Interviewer: The site is a patch of helices and loops on a bacterial catechol 2,3-dioxygenase, where acidic, basic and hydrophobic side chains lie close together. How does a nanobody satisfy such a mixed surface?

The target sequence is: MITLHHTHLMATDIDATIAFWRNGFDAEVVYDTEFAGARNVFLRIGTGRIHLYDQPPKTMGQGTVHHIGIQTDELDALVRHLRQLGVSVTDIRRHPTADYAMAEGPDHLLIELFHPHTVPPELRDYFS

The starting nanobody is: QVQLVESGGGLVQPGGSLRLSCAASGIDFSIATVGWYRQAPGKQRELVARSLASISTKYADSVKGRFTISRDNDKSTVYLQMNSLKPEDTAVYYCNISLYNNRRGLVVDSWGQGTQVTVSS

Predicted structure:
Amino acid sequence: MITLHHTHLMATDIDATIAFWRNGFDAEVVYDTEFAGARNVFLRIGTGRIHLYDQPPKTMGQGTVHHIGIQTDELDALVRHLRQLGVSVTDIRRHPTADYAMAEGPDHLLIELFHPHTVPPELRDYFS
Amino acid sequence: QVQLVESGGGLVQPGGSLRLSCAASGIDFSIATVGWYRQAPGKQRELVARSLASISTKYADSVKGRFTISRDNDKSTVYLQMNSLKPEDTAVYYCNISLYNNRRGLVVDSWGQGTQVTVSS
């Protein structure tokens, strides 16, 4: 069996990055240890996983990864909450099948916040 | 400086109820993540319930349906209503408040001193 297990992020300030995910997205710290001379932290967000390593990224806001997608059924409330935390979030774009906004996380990480509200029947399991 | 004052613990018989309170000062409570944790003798501290502002609430499986977290933003107070208490709920209960504010460079993670809950016949 092969599965996509996690995304691994570098962190210029790992404590601030942990606080961002915990307070913005209700992330749970499931492991916090040292690996190869720096902190190595595992977060869980729903069924998703983000790992953090306490070293600055080589480049910021660039690369093959364009963004990380966060699905929510409470998009308007999440956008308001993130803005209250001082996170930069675009206006919500509303489409017939889904709504989305883009947020900027630590180290210029681009995050898509999306709510699929009207999906074809064949995709309901994919977005559940 | 963030200060947390917990109250409402005590001795109760199995099947009884208690309501814990945690009053906060020195923090923007309405946007903070607030929660209750507990630690029994010889065990690790564990999450009991957590409230992310007004958007989500999370409970440990062992307390679902018996415990309810709530918050009163006007009084900067988080509550834990504990019903149908069992001997295994015996622990020191701690409130936790955390806050991230990117614009101010603010990171807060503060703990109360704890309140004892004892469930014994």

Designer: It has to pair charges and cover nonpolar patches without crowding the polar groups between them. None of these binders has been made or tested, so all structures and binding effects are predictions. Numbering runs sequentially along each chain, with no antibody scheme.

At the start, binder T33 in CDR1 and S98 in CDR3 hydrogen-bond to target N23. In CDR2, R50 and K58 form salt bridges with target D26 and E28, respectively. Binder Y100 lies against target A19, F20 and N23, while binder D109 pairs with target R22.

Interviewer: Where does R103L, in CDR3, stand relative to the starting design?

Designer: Far behind in predicted binding. The arginine hydrogen-bonds to the backbone of target R83 and rests against G86. With leucine, the nanobody has no reliable modelled placement. Leucine cannot make that bond, though this alone may not explain so large a loss.

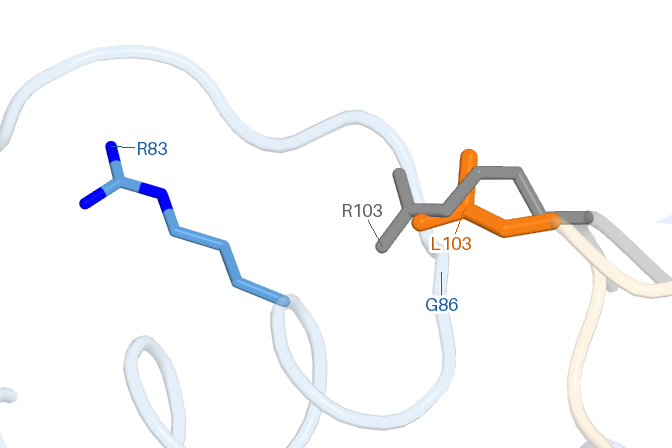
R103L is shown near target R83 and G86, with the old side chain gray, the new one orange and target residues blue. Each close-up shows one of several predicted models, with close polar atoms joined by dashes; some don't hold up in repeat predictions, and the text doesn't count them.

Interviewer: Gain, loss or no change from S98D?

Designer: A large predicted loss. Serine hydrogen-bonds to target N23, whereas aspartate leaves the binding arrangement uncertain. Target R22 offers a positive charge nearby, but there may be too little room here for a larger, charged group.

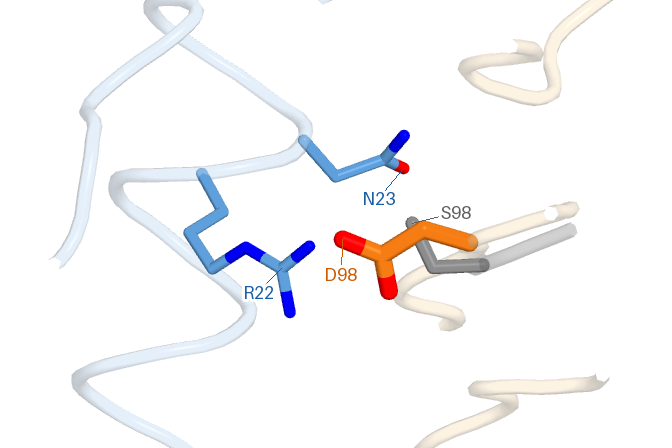
S98D is shown with target R22 and N23.

Interviewer: Is binding gained or reduced with S98G?

Designer: Gained, in the prediction. Glycine gives up the serine's hydrogen bond and only grazes target N23. However, the backbones of binder I31 and Y100 now bond to N23, and Y100 also reaches target A16. Removing the side chain probably lets the neighbouring loops settle closer. This becomes the best design so far, and G98 carries forward.

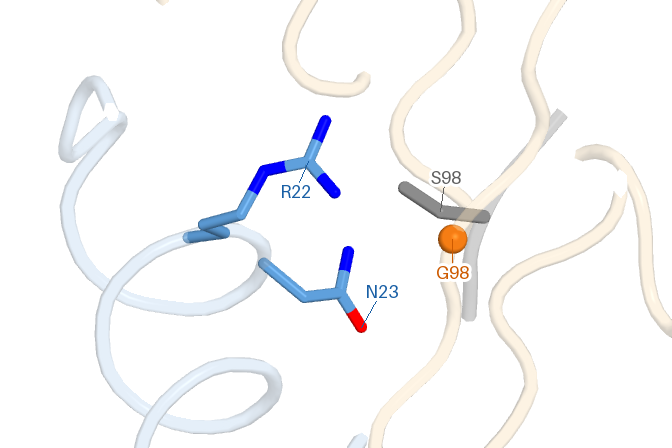
S98G is shown with target R22 and N23.

Interviewer: Does T33E, in CDR1, make it a weaker binder?

Designer: Yes, it is predicted to be much weaker. The threonine hydrogen-bonds to target N23, and with glutamate no dependable complex emerges. A long acidic chain may fit poorly where a short hydroxyl sits, particularly with the acidic target D26 nearby.

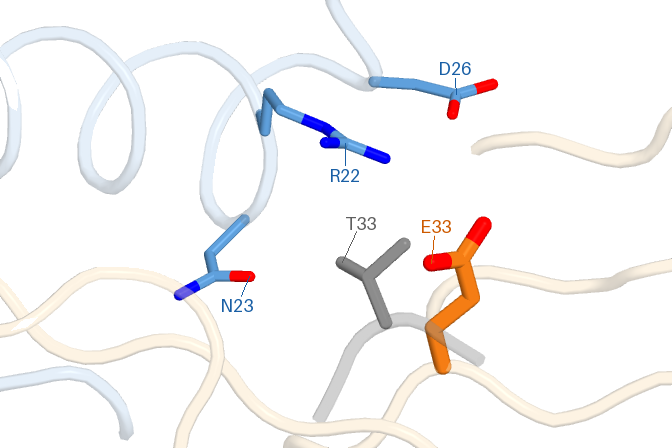
T33E is shown with target R22, N23 and D26.

Interviewer: Does K58R give a better or a worse binder?

Designer: A better one, as modelled. Lysine pairs only with target E28. Arginine keeps that salt bridge, adds another to D26 and hydrogen-bonds to the D26 backbone. Its broad guanidinium group seems well suited to spanning the two acids.

The surroundings shift too. Binder R50 now lies against target R22 and bonds to its backbone, despite their like charges. Binder S56 loses its bond to target D26, I31 its bond to N23, and Y100 its contact with A16. The best design so far now carries S98G+K58R.

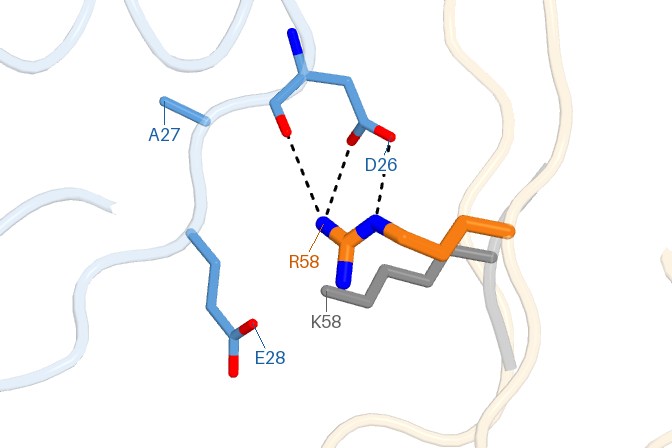
K58R is shown with target D26, A27 and E28.

Interviewer: Where does R103T stand against that design?

Designer: Behind it in predicted binding. In this background the arginine simply rests against target G86, without the earlier bond to R83. Threonine makes no lasting contact with the target, perhaps because its short, branched side chain cannot reach that loop.

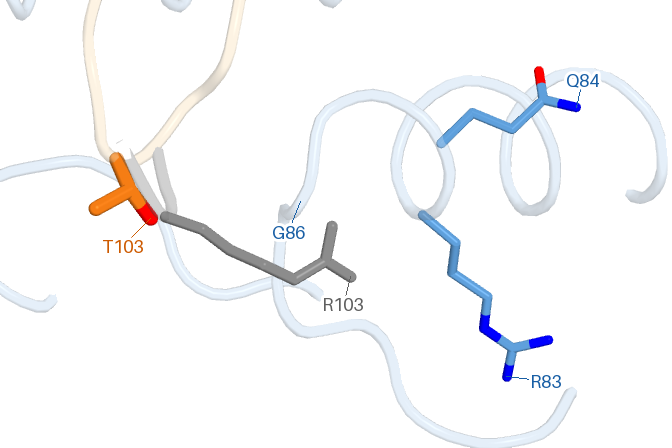
R103T is shown with target R83, Q84 and G86.

Interviewer: Gain, loss or no change from R50F, in CDR2?

Designer: A heavy computed loss. Phenylalanine touches target D26 but supplies neither the arginine's salt bridge to it nor its bond to the R22 backbone. Binder Y37, in the framework, also loses a hydrogen bond to target R22, and binder A53 loses contact with target H81. The arginine's polar interactions appear to outweigh any repulsion from R22.

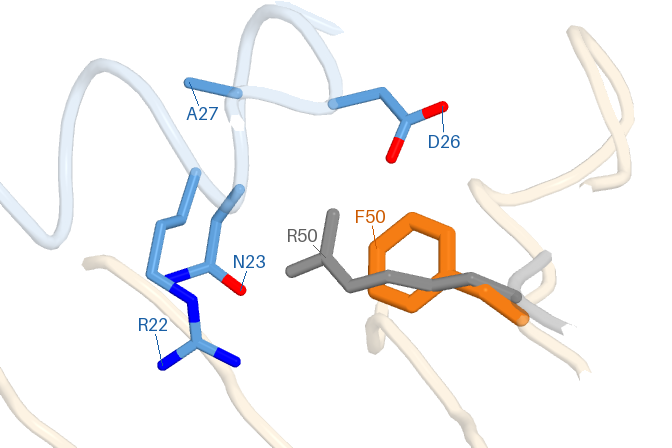
R50F is shown with target R22, N23, D26 and A27.

Interviewer: Is binding gained or reduced with T33N?

Designer: Sharply reduced, by prediction. Asparagine still touches target N23, but its hydrogen bond goes to the backbone of R22 instead. Since glutamate also fares poorly, I infer that polarity is not enough here, and that threonine's compact shape and particular bond to N23 matter.

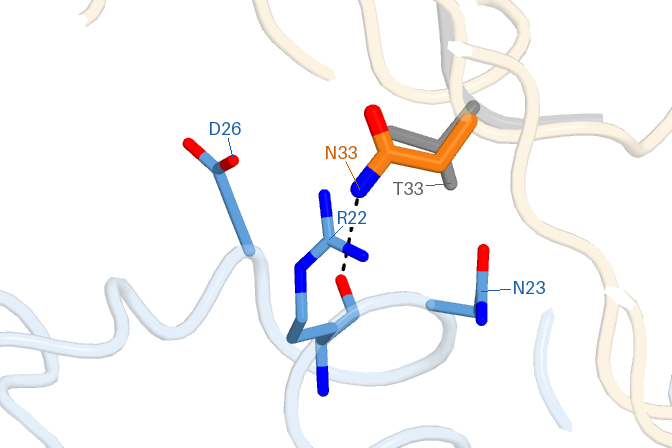
T33N is shown with target R22, N23 and D26.

Interviewer: Does R103Y weaken the binder?

Designer: Yes, it is expected to bind far more weakly. Where arginine lies against target G86, tyrosine leaves the nanobody without a convincing placement. As with leucine, a bulky, largely nonpolar group may be unsuitable beside this loop.

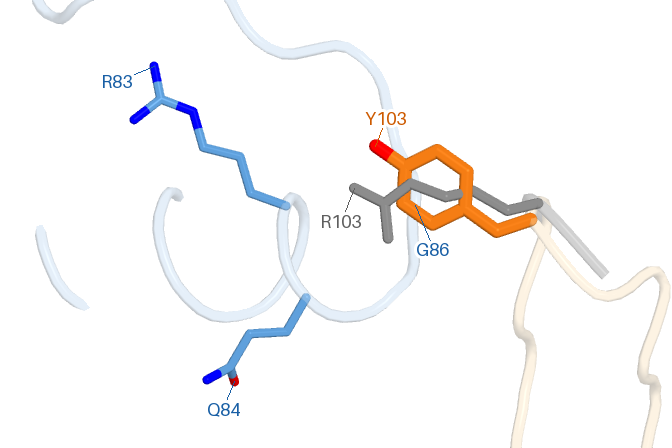
R103Y is shown with target R83, Q84 and G86.

Interviewer: Better or worse with Y100R, in CDR3?

Designer: Much worse in the prediction. Tyrosine covers target A19, F20 and N23. Arginine keeps the first two and adds a hydrogen bond to the A16 backbone, but it gives up N23. This largely nonpolar helix face probably suits a flat ring better than a flexible chain whose charge finds no acidic partner.

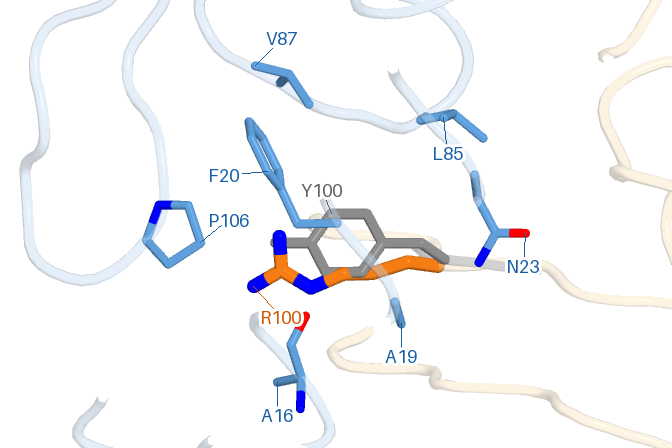
Y100R is shown with target A16, A19, F20, N23, L85, V87 and P106.

Interviewer: Where does L52I, in CDR2, stand relative to the best design so far?

Designer: Far behind, as computed. Leucine lies along target N23, G24, F25 and D26. Isoleucine keeps only D26 of those and picks up H81. Binder R50 also stops resting against target R22, although binder Y100 regains its A16 contact and backbone bond to N23. The two side chains are isomers, so shape is the likely cause: branching nearer the backbone seems to spoil the fit.

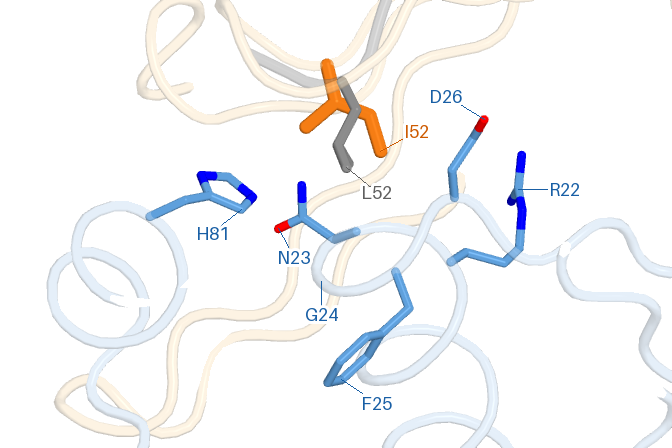
L52I is shown with target R22, N23, G24, F25, D26 and H81.

Interviewer: Gain, loss or no change from N96F, in CDR3?

Designer: A large loss is predicted. The asparagine hydrogen-bonds to target R22, and with phenylalanine the model finds no trustworthy arrangement. The ring cannot replace that bond and may crowd the polar groups around R22.

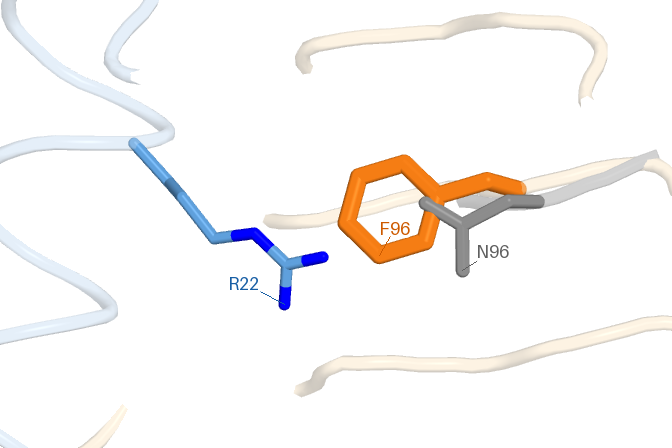
N96F is shown with target R22.

Interviewer: Is binding gained or reduced with R103N?

Designer: Neither; predicted binding is about the same. Asparagine only brushes target L85 and G86, where arginine leans on G86. Positive charge and length therefore seem dispensable. Leucine, tyrosine and threonine may suffer from their nonpolar bulk or branching, but the contacts do not explain why asparagine does better than threonine. The best design so far keeps R103.

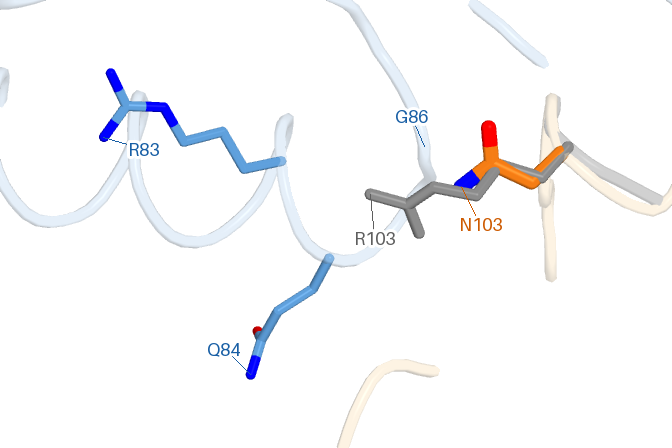
R103N is shown with target R83, Q84 and G86.

Interviewer: Does G98R make it a weaker binder?

Designer: Yes, far weaker as modelled. Glycine scarcely meets target N23, while arginine puts a positive charge beside target R22. Binder T33 loses its hydrogen bond to N23, and binder Y37 and R50 lose theirs to R22. A new contact between binder N102 and target V87 does not compensate. With both aspartate and arginine faring poorly, limited space is a likelier common cause than the sign of the charge.

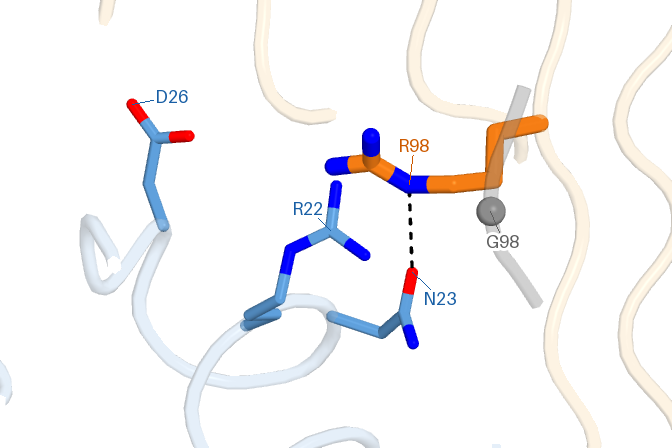
G98R is shown with target R22, N23 and D26.

Interviewer: Does L52P give a better or a worse binder?

Designer: A much worse one, by prediction. Proline abandons leucine's contacts from target N23 to D26 and just skims H81. Binder S54 gains a contact with target H81 and a bond to Q84, and the S56 backbone bonds to target E74. Meanwhile, binder I31 loses Q84 and A53 loses H81. The loop appears to rearrange, and its new contacts do not seem to replace leucine's fit.

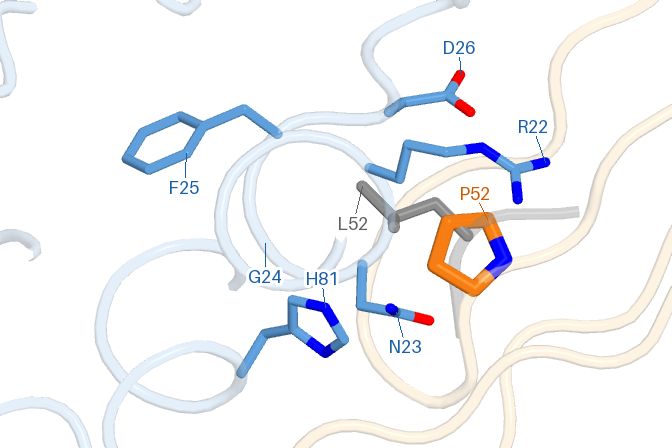
L52P is shown with target R22, N23, G24, F25, D26 and H81.

Interviewer: Where does A53P, in CDR2, stand against the best design so far?

Designer: Ahead in predicted binding. Proline rests against target H81 just as alanine does. The difference lies further along the loop, where binder S56 gains backbone and side-chain hydrogen bonds to target E74. Proline restricts the backbone and may hold CDR2 in a shape that presents S56 well, here with L52 still in place. The substitution is kept.

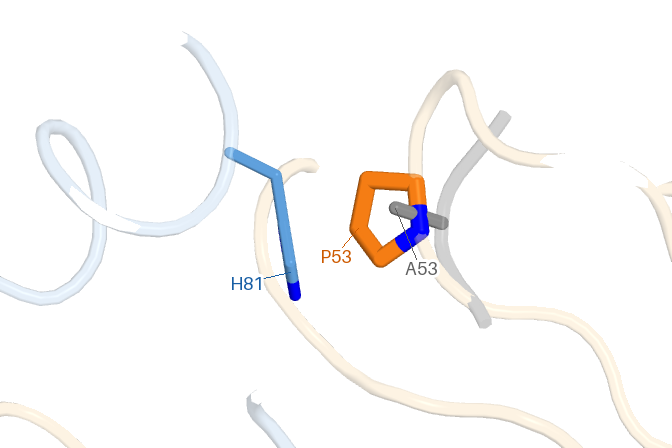
A53P is shown with target H81.

Interviewer: Which design is best overall?

Designer: The one carrying A53P+K58R+S98G. It is predicted to bind far better than the start, with a confidently modelled interface.

Its sequence is: QVQLVESGGGLVQPGGSLRLSCAASGIDFSIATVGWYRQAPGKQRELVARSLPSISTRYADSVKGRFTISRDNDKSTVYLQMNSLKPEDTAVYYCNIGLYNNRRGLVVDSWGQGTQVTVSS

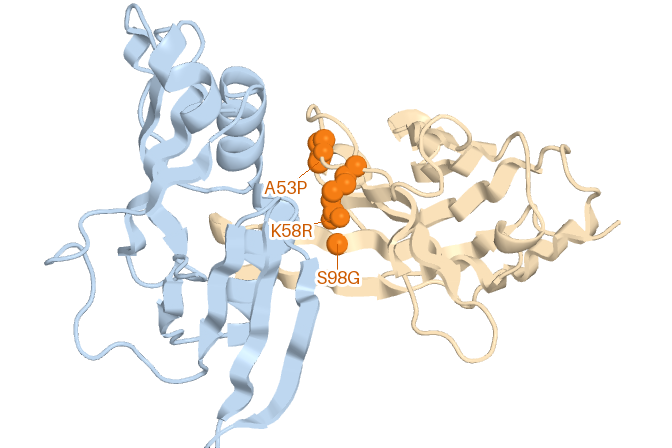
The final complex is shown with the target pale blue, the binder pale orange and the side chains that differ from the start as orange spheres.

Interviewer: What does this target want from a binder?

Designer: The predictions favor a close, polar fit around target R22 and N23, with threonine at binder position 33, asparagine at 96 and glycine at 98. Binder Y37 and D109 also engage R22, though neither is varied here. For the acidic target D26 and E28, they favor arginines at binder positions 50 and 58.

The preferred nonpolar contacts come from tyrosine at binder 100, against target A19 and F20, and leucine at binder 52, beside target N23 and D26. Proline at binder 53 is favored against target H81, with binder S56 bonding to target E74. Binder position 103, near target G86, accepts arginine or asparagine.

The predictions argue against larger or charged side chains at binder 33 and 98, phenylalanine in place of the polar residues at 50 and 96, and arginine at 100. They also disfavor leucine, tyrosine or threonine at 103, and reshaping position 52, even with a substitution as mild as isoleucine.